Researcher: The target is a pectinesterase inhibitor domain-containing protein from Solanaceae: MGRSISSTSSISLIFILSVDLFGTCLRASATTQLVKNACDFCEVKDFCYNVLGENPEANRATTRYNLEDVTIQLAYSNYTNIHRKVLTVTANEVDPTLKQMYKQCLHDYVLLKSAFDFIVHTLVTNGDMGQAIEGARTHLFACMSLFTQSPTSPNPFAQDNDNLAHFLELIRDISFIPLI

The starting minibinder, 93 residues long, is: MSEREKKIEEAVEKLAKVLPPEDAEKLRALFKDYVDKGDLESKKAFAKFAFKVSSSVSSDDEDLVLEIFGPLAADDNDEFMEEIAKLQEEEEE

Predicted starting complex, target first:
Amino acid sequence: MGRSISSTSSISLIFILSVDLFGTCLRASATTQLVKNACDFCEVKDFCYNVLGENPEANRATTRYNLEDVTIQLAYSNYTNIHRKVLTVTANEVDPTLKQMYKQCLHDYVLLKSAFDFIVHTLVTNGDMGQAIEGARTHLFACMSLFTQSPTSPNPFAQDNDNLAHFLELIRDISFIPLI
Amino acid sequence: MSEREKKIEEAVEKLAKVLPPEDAEKLRALFKDYVDKGDLESKKAFAKFAFKVSSSVSSDDEDLVLEIFGPLAADDNDEFMEEIAKLQEEEEE
């Protein structure tokens, strides 16, 4: 019993130490000067620090281009999760009036896919990111305005839309950082 | 079958009742293949065909397609969501 417990404890201790080391490395990263400069430049400063400040990929970026690329990838991951939620909530809604409203928002999220493809294209070609972001904002705003026009309707997407709007502004702000 | 797969099966049977017999048979076969394999390729093939036949149903039956896609999307697969987005985008063009 004592030797078996001791062996189990030794294995558990090694596993605990390994997890702690990996968890620390994966979850926390020192904020680089590039990320600090970018977030201090951005209008959405708190949001920028929240999503990039401890992000390992963001803090490995050495150029504005690389930081923009990381930010677009984070935004697209966020978009994908929201698109899934909009689809599943819409599918499960039984009230026909709400379901029709949610289907209109689902349509806007379909159009956002193309807008993100164009944002990626715009990064690669060094195009007008301001214009690309305004294109994406058009579709996001269309979904948001449904609930502004029907303020008594349940809005299960309010926080999601706000988060994506902040991501789009962050992508735009980073693209405007002056190159020195 | 899981609870999610049971919901999809109910939607498949409702949709099959309003399809031509050949399409109904293929829809059921693709669903069964998805259930048996559980892999992304069988899931995509089922979803593509379900979306394809949705163009032949009345507006009263369009929500049956959502009853298929909602539960399919719930398993948090990003590659599947990209396939859904492509299919829906093609219709919006």
């Amino acid at each position: 019993m004592g030797r078996s417990i001791s062996s189990t404890s030794s294995i558990s201790l090694i596993f605990i130490l390994s997890v702690d080391l990996f968890g620390t490395c994966l979850r926390a990263s020192a904020t680089t000067q590039l990320v600090k400069n970018a977030c201090d430049f951005c209008e959405v400063k708190d949001f920028c620090y929240n999503v990039l400040g401890e992000n390992p990929e963001a803090n490995r970026a050495t150029t504005r281009y690389n930081l923009e690329d990381v930010t677009i990838q984070l935004a697209y991951s966020n978009y994908t999760n929201i698109h899934r939620k909009v689809l599943t909530v819409t599918a499960n809604e039984v009230d026909p009036t709400l379901k029709q409203m949610y289907k209109q928002c689902l349509h806007d999220y379909v159009l956002l896919k193309s807008a993100f493809d164009f944002i990626v294209h715009t990064l690669v070609t060094n195009g007008d990111m301001g214009q690309a972001i305004e294109g994406a904002r058009t579709h996001l705003f269309a979904c948001m305005s449904l609930f502004t026009q029907s303020p008594t309707s349940p809005n299960p997407f309010a926080q999601d839309n706000d988060n994506l709007a902040h991501f789009l502004e962050l992508i735009r702000d980073i693209s405007f950082i002056p190159l020195i | 079958m899981s609870e999610r797969e049971k919901k999809i099966e109910e939607a498949v049977e409702k949709l099959a009742k309003v399809l031509p017999p050949e399409d109904a048979e293929k829809l059921r076969a693709l669903f069964k293949d998805y259930v048996d394999k559980g892999d992304l390729e069988s899931k995509k093939a089922f979803a593509k065909f379900a979306f394809k036949v949705s163009s032949s149903v009345s507006s009263d039956d369009e929500d049956l397609v959502l009853e298929i896609f909602g539960p399919l999307a719930a398993d948090d697969n990003d590659e599947f969501m990209e396939e859904i987005a492509k299919l829906q985008e093609e219709e919006e063009e």

What is the site like?

Modeller: It is a helical surface. Binder helix 4 lies against the target's Leu87, Ala91 and Lys103, and the following loop meets Arg84. Binder helix 5 runs past the target's Tyr76, Thr80, His83, His107, Val110, Lys113 and Ser114. The complexes are models, so structures and binding outcomes alike are predicted, not measured.

Researcher: Each round mutates the best binder so far, the parent. What does N77E do?

Modeller: It is predicted to be severely damaging. The binder's loop residue Asn77 only grazes target Arg84, and with glutamate the complex has no reliable arrangement. An acid near arginine sounds attractive, but the loop may not accommodate a longer side chain.

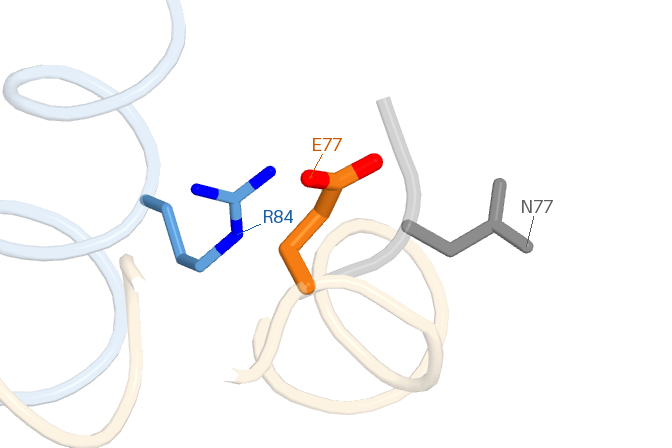
N77E overlaid on the parent's pose near Arg84, with the old side chain gray, the new one orange and target residues blue. Dashes in these pictures mark polar contacts in a single prediction; some don't hold up in repeat predictions, and the text doesn't count them.

Researcher: And A73E, in helix 4?

Modeller: It ranks far worse. The binder's Ala73 makes a backbone hydrogen bond to target Arg84, while the mutant's placement is uncertain. Such a close approach probably leaves little room for glutamate.

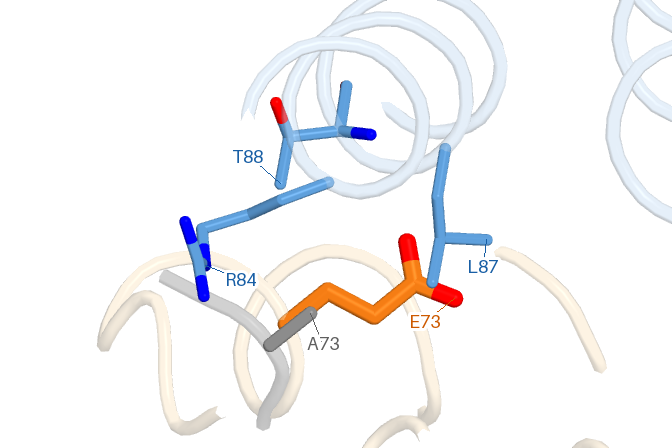
A73E overlaid on the parent's pose, with target Arg84, Leu87 and Thr88.

Researcher: How does D63Y fare?

Modeller: It is predicted to diminish binding sharply. Asp63, in binder helix 4, forms a salt bridge with target Lys103. Neutral tyrosine cannot replace that pairing, and no dependable binding mode emerges.

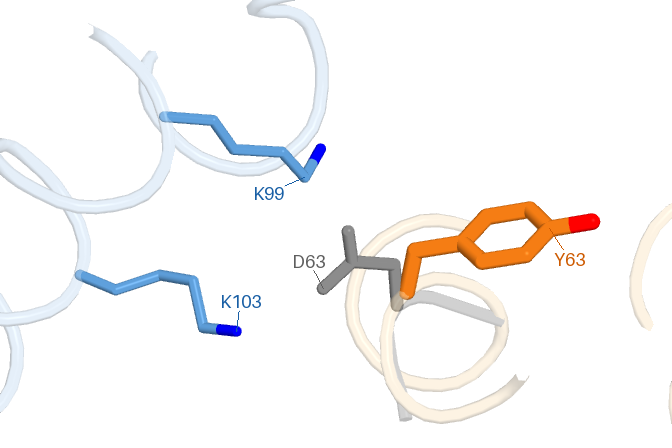
D63Y overlaid on the parent's pose, with target Lys99 and Lys103.

Researcher: What about L66Y, one turn along?

Modeller: That mutant is predicted to bind far worse. The binder's Leu66 rests against target Ala91 and Lys103, whose long side chain offers a nonpolar surface. Tyrosine leaves the docking unresolved, perhaps because its rigid ring fits there poorly.

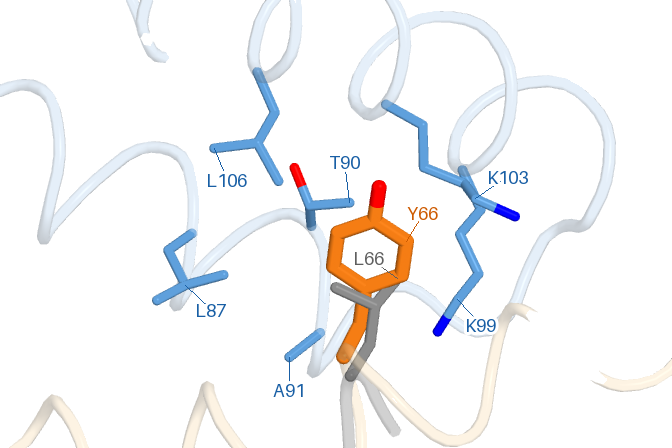
L66Y among target residues including Leu87, Ala91 and Lys103.

Researcher: What happens with D63S?

Modeller: It ranks far worse, with no trustworthy placement. Serine, like tyrosine, gives up the salt bridge to target Lys103. With small and large replacements both suffering, the missing charge is the likely cause.

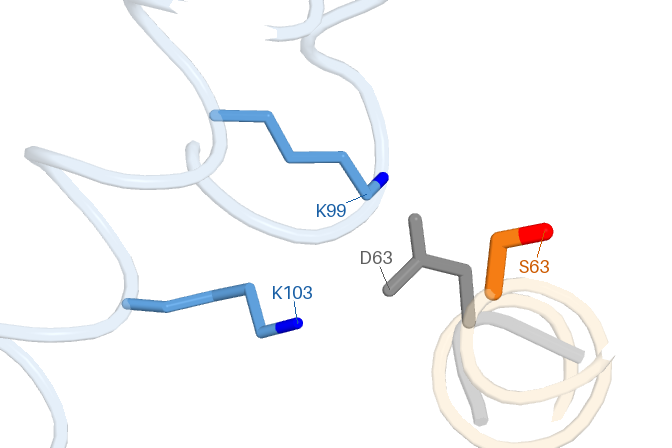
D63S overlaid on the parent's pose, with target Lys99 and Lys103.

Researcher: And F69L, also in helix 4?

Modeller: It is predicted to boost binding greatly. The binder's Phe69 packs against target Leu87, and so does Leu69. A smaller hydrophobic side chain may let the helix settle better, though the contacts alone don't explain the gain. F69L joins the parent.

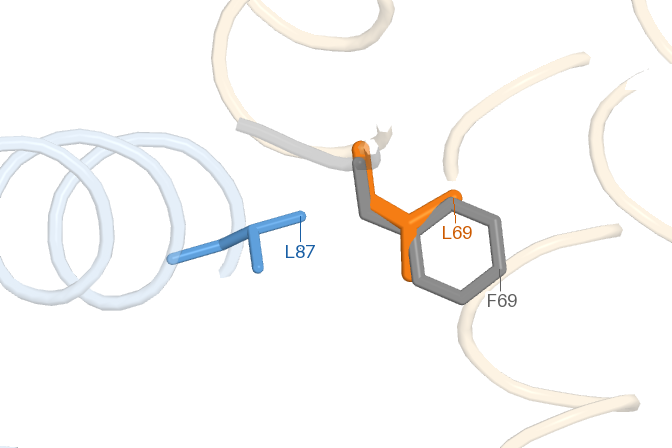
F69L beside target Leu87.

Researcher: What does G70L do next door?

Modeller: It is predicted to be very damaging. The binder's Gly70 skims target Leu87, Thr88 and Ala91, and with leucine the model cannot place the binder with confidence. Having no side chain probably lets the helices approach closely.

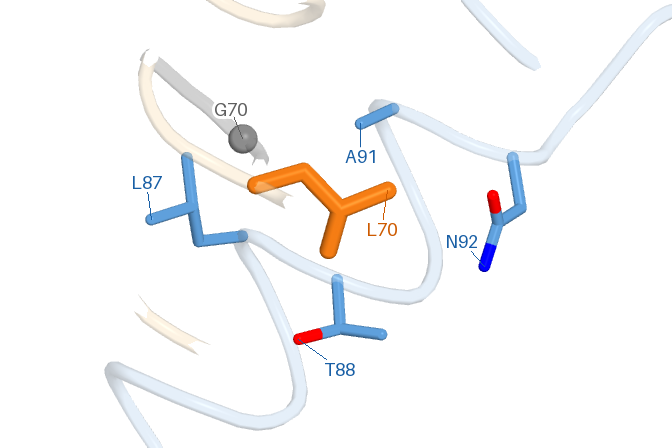
G70L with target Leu87, Thr88, Ala91 and Asn92.

Researcher: And P71N?

Modeller: It ranks worse. Neither proline nor asparagine at this helix 4 position keeps a consistent contact with the target. Any cause is presumably indirect, such as proline's restricted backbone shaping the binder.

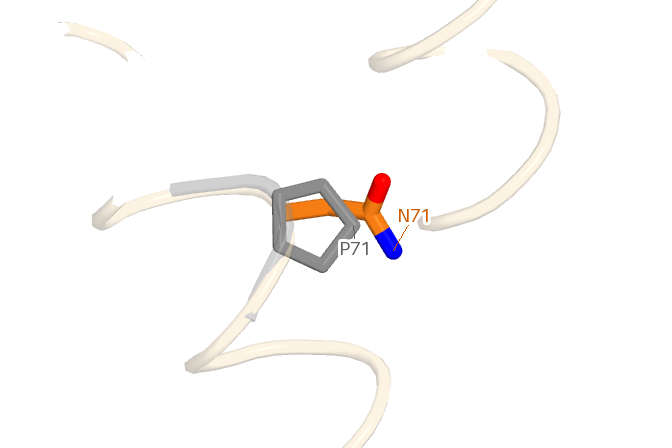
P71N, with no target residue close enough to draw.

Researcher: How does L66A compare with the parent?

Modeller: It is predicted to bind much worse, and its position on the target is unclear. Alanine probably cannot fill the space that leucine occupies against target Ala91 and Lys103. Together with tyrosine, this suggests a need for the right shape.

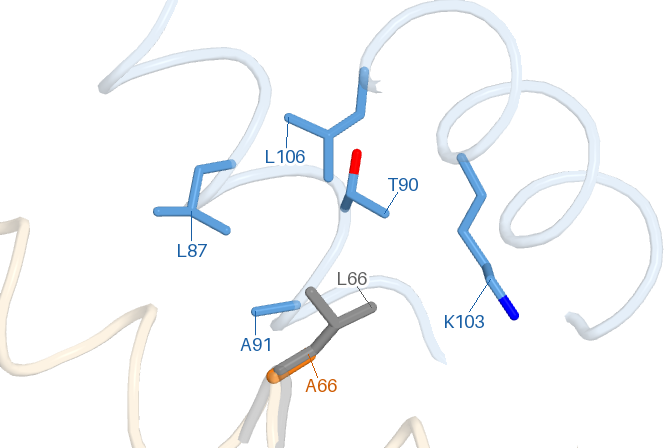
L66A overlaid on the parent's pose, with target residues including Ala91 and Lys103.

Researcher: What about E89L, in helix 5?

Modeller: It is predicted to be advantageous. The binder's Glu89 hydrogen-bonds to target Ser114 but sits near another negative charge, target Asp117. Leucine instead packs against target Val110 and Ser114. Added packing and relief from repulsion plausibly outweigh the lost bond. The parent now carries F69L and E89L.

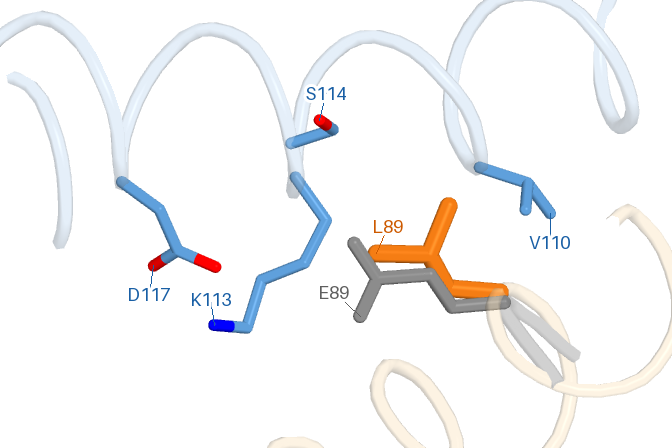
E89L with target Val110, Lys113, Ser114 and Asp117.

Researcher: And L66D?

Modeller: It ranks far worse, yielding no settled complex. Aspartate might seem a partner for target Lys103, but it removes leucine's nonpolar surface against that residue and Ala91. All the replacements here point to a leucine-sized hydrophobic spot.

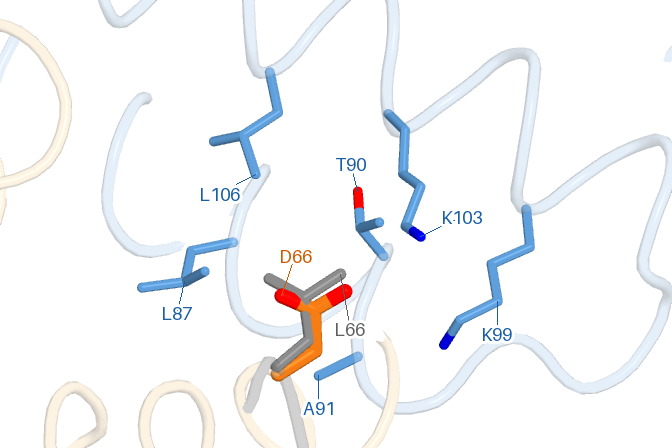
L66D among target residues including Ala91, Lys99 and Lys103.

Researcher: What comes of N77W?

Modeller: It is predicted to diminish binding heavily. Asparagine's faint touch on target Arg84 gives way to an ill-defined complex. That contact hardly explains the loss, but tryptophan and glutamate both exceed asparagine in size, so the binder's loop may need a compact residue.

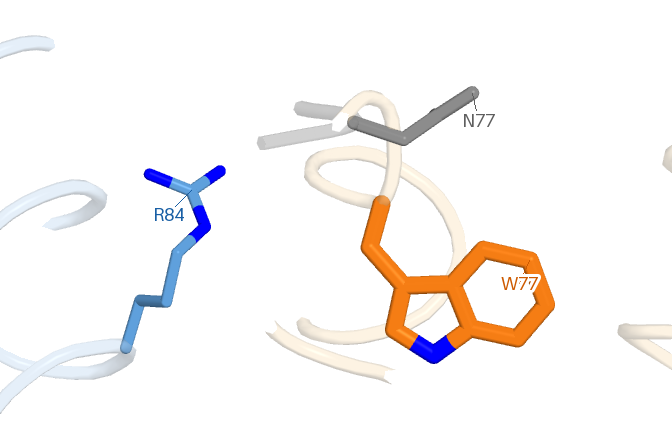
N77W overlaid on the parent's pose near target Arg84.

Researcher: How about A85M, in helix 5?

Modeller: It is predicted to bind better. Of the target's residues, the binder's Ala85 reaches only Lys113, whereas methionine also packs against Tyr79, Thr80 and His83. Its flexible, nonpolar chain seems to fill unused space. Binder Leu69 loses its contact with target Leu87, yet A85M wins overall and joins the parent.

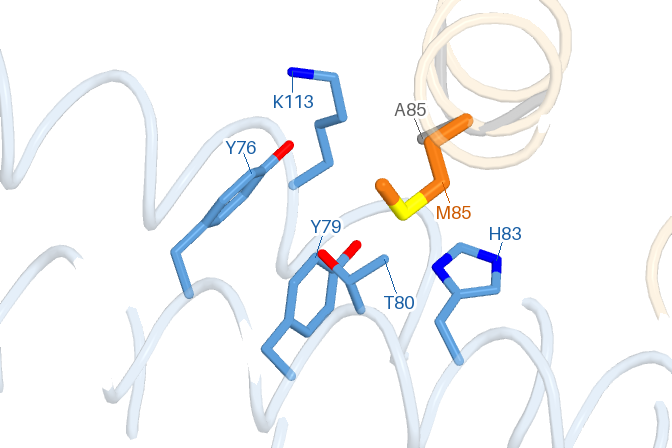
A85M with target Tyr76, Tyr79, Thr80, His83 and Lys113.

Researcher: And E67D, in helix 4?

Modeller: It is predicted to be tolerated, ranking about the same. The binder's Glu67 brushes target Ala91, and aspartate brushes Ala91 and Lys99. Keeping the charge at such a marginal contact apparently changes little. The parent keeps glutamate.

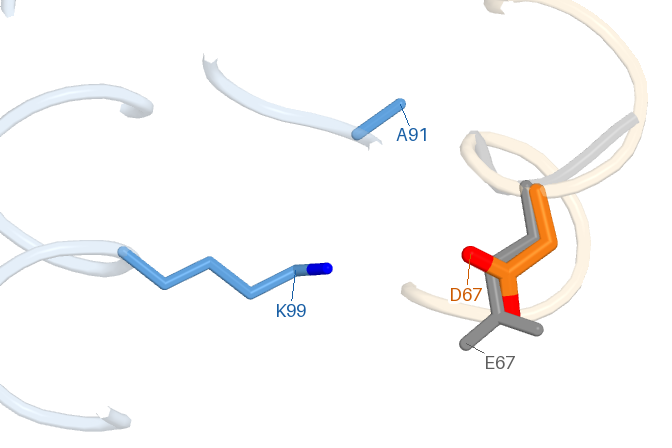
E67D with target Ala91 and Lys99.

Researcher: What does E9L do?

Modeller: Predicted binding is essentially unchanged. This position in binder helix 1 has no lasting target contact with either side chain, so the added hydrophobic surface finds no partner there. The mutation is not kept.

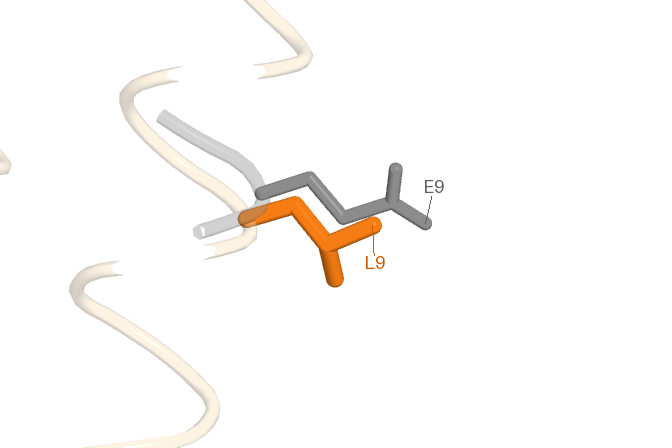
E9L, with no target residue near enough to draw.

Researcher: And G70E?

Modeller: It ranks far worse. Where glycine lightly touches target Leu87, Thr88 and Ala91, glutamate packs against Ala91, while binder Glu82 loses its packing on target Tyr76. As with leucine, the added bulk probably disturbs how the binder sits, so a new contact need not be a gain.

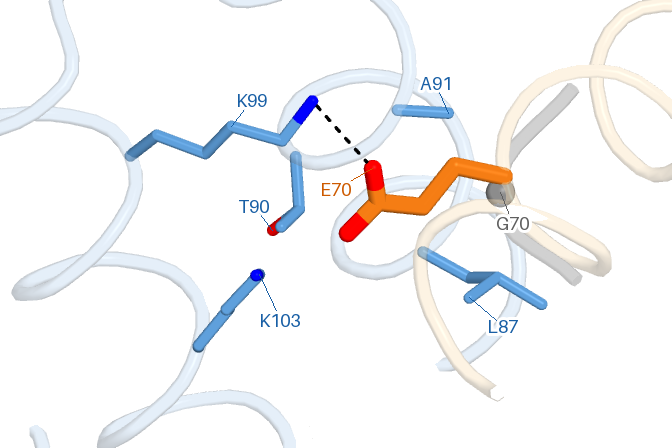
G70E with the parent overlaid on the mutant's pose, among target residues including Leu87, Ala91 and Lys103.

Researcher: Which design comes out best overall?

Modeller: The one combining F69L, A85M and E89L, which ranks far better than the start and has a confidently predicted interface: MSEREKKIEEAVEKLAKVLPPEDAEKLRALFKDYVDKGDLESKKAFAKFAFKVSSSVSSDDEDLVLEILGPLAADDNDEFMEEIMKLQLEEEE

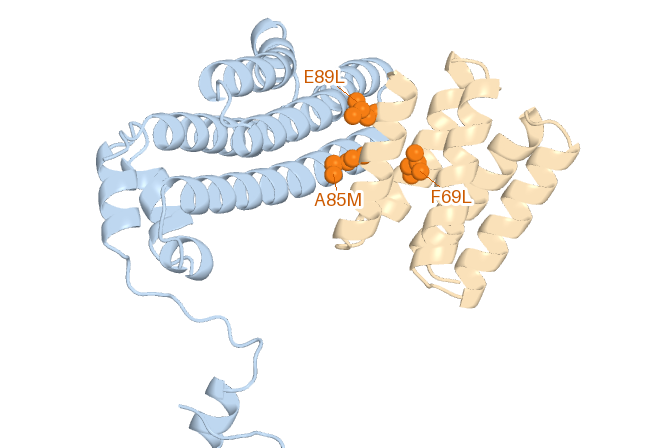
The final complex, with the target pale blue, the binder pale orange and the mutated side chains as orange spheres.

Researcher: So what does this target want from a binder?

Modeller: The predictions favor acids facing its basic residues: binder Asp63 with target Lys103, Asp76 and Asp78 with Arg84, and Glu82 with Lys113. Target Arg84 also hydrogen-bonds to the binder's backbone at Ala73 and Asp75, while binder Glu82, Gln88 and Glu92 hydrogen-bond to target Tyr76, His83 and His107, respectively. Among these binder positions, only 63 and 73 are tested by mutation.

They also favor well-fitted hydrophobic side chains: binder Leu66 against target Ala91 and Lys103, Met85 against Tyr79, Thr80, His83 and Lys113, and Leu89 against Val110 and Ser114. The untested binder Met81 adds packing on target Thr80, His83 and Arg84. Leucine is preferred to phenylalanine at binder position 69, although its direct contact does not persist.

On the binder, the predictions argue against enlarging Gly70, Ala73 or Asn77, removing the charge of Asp63, replacing Leu66 or Pro71, and leaving an acid at position 89 beside the target's Asp117.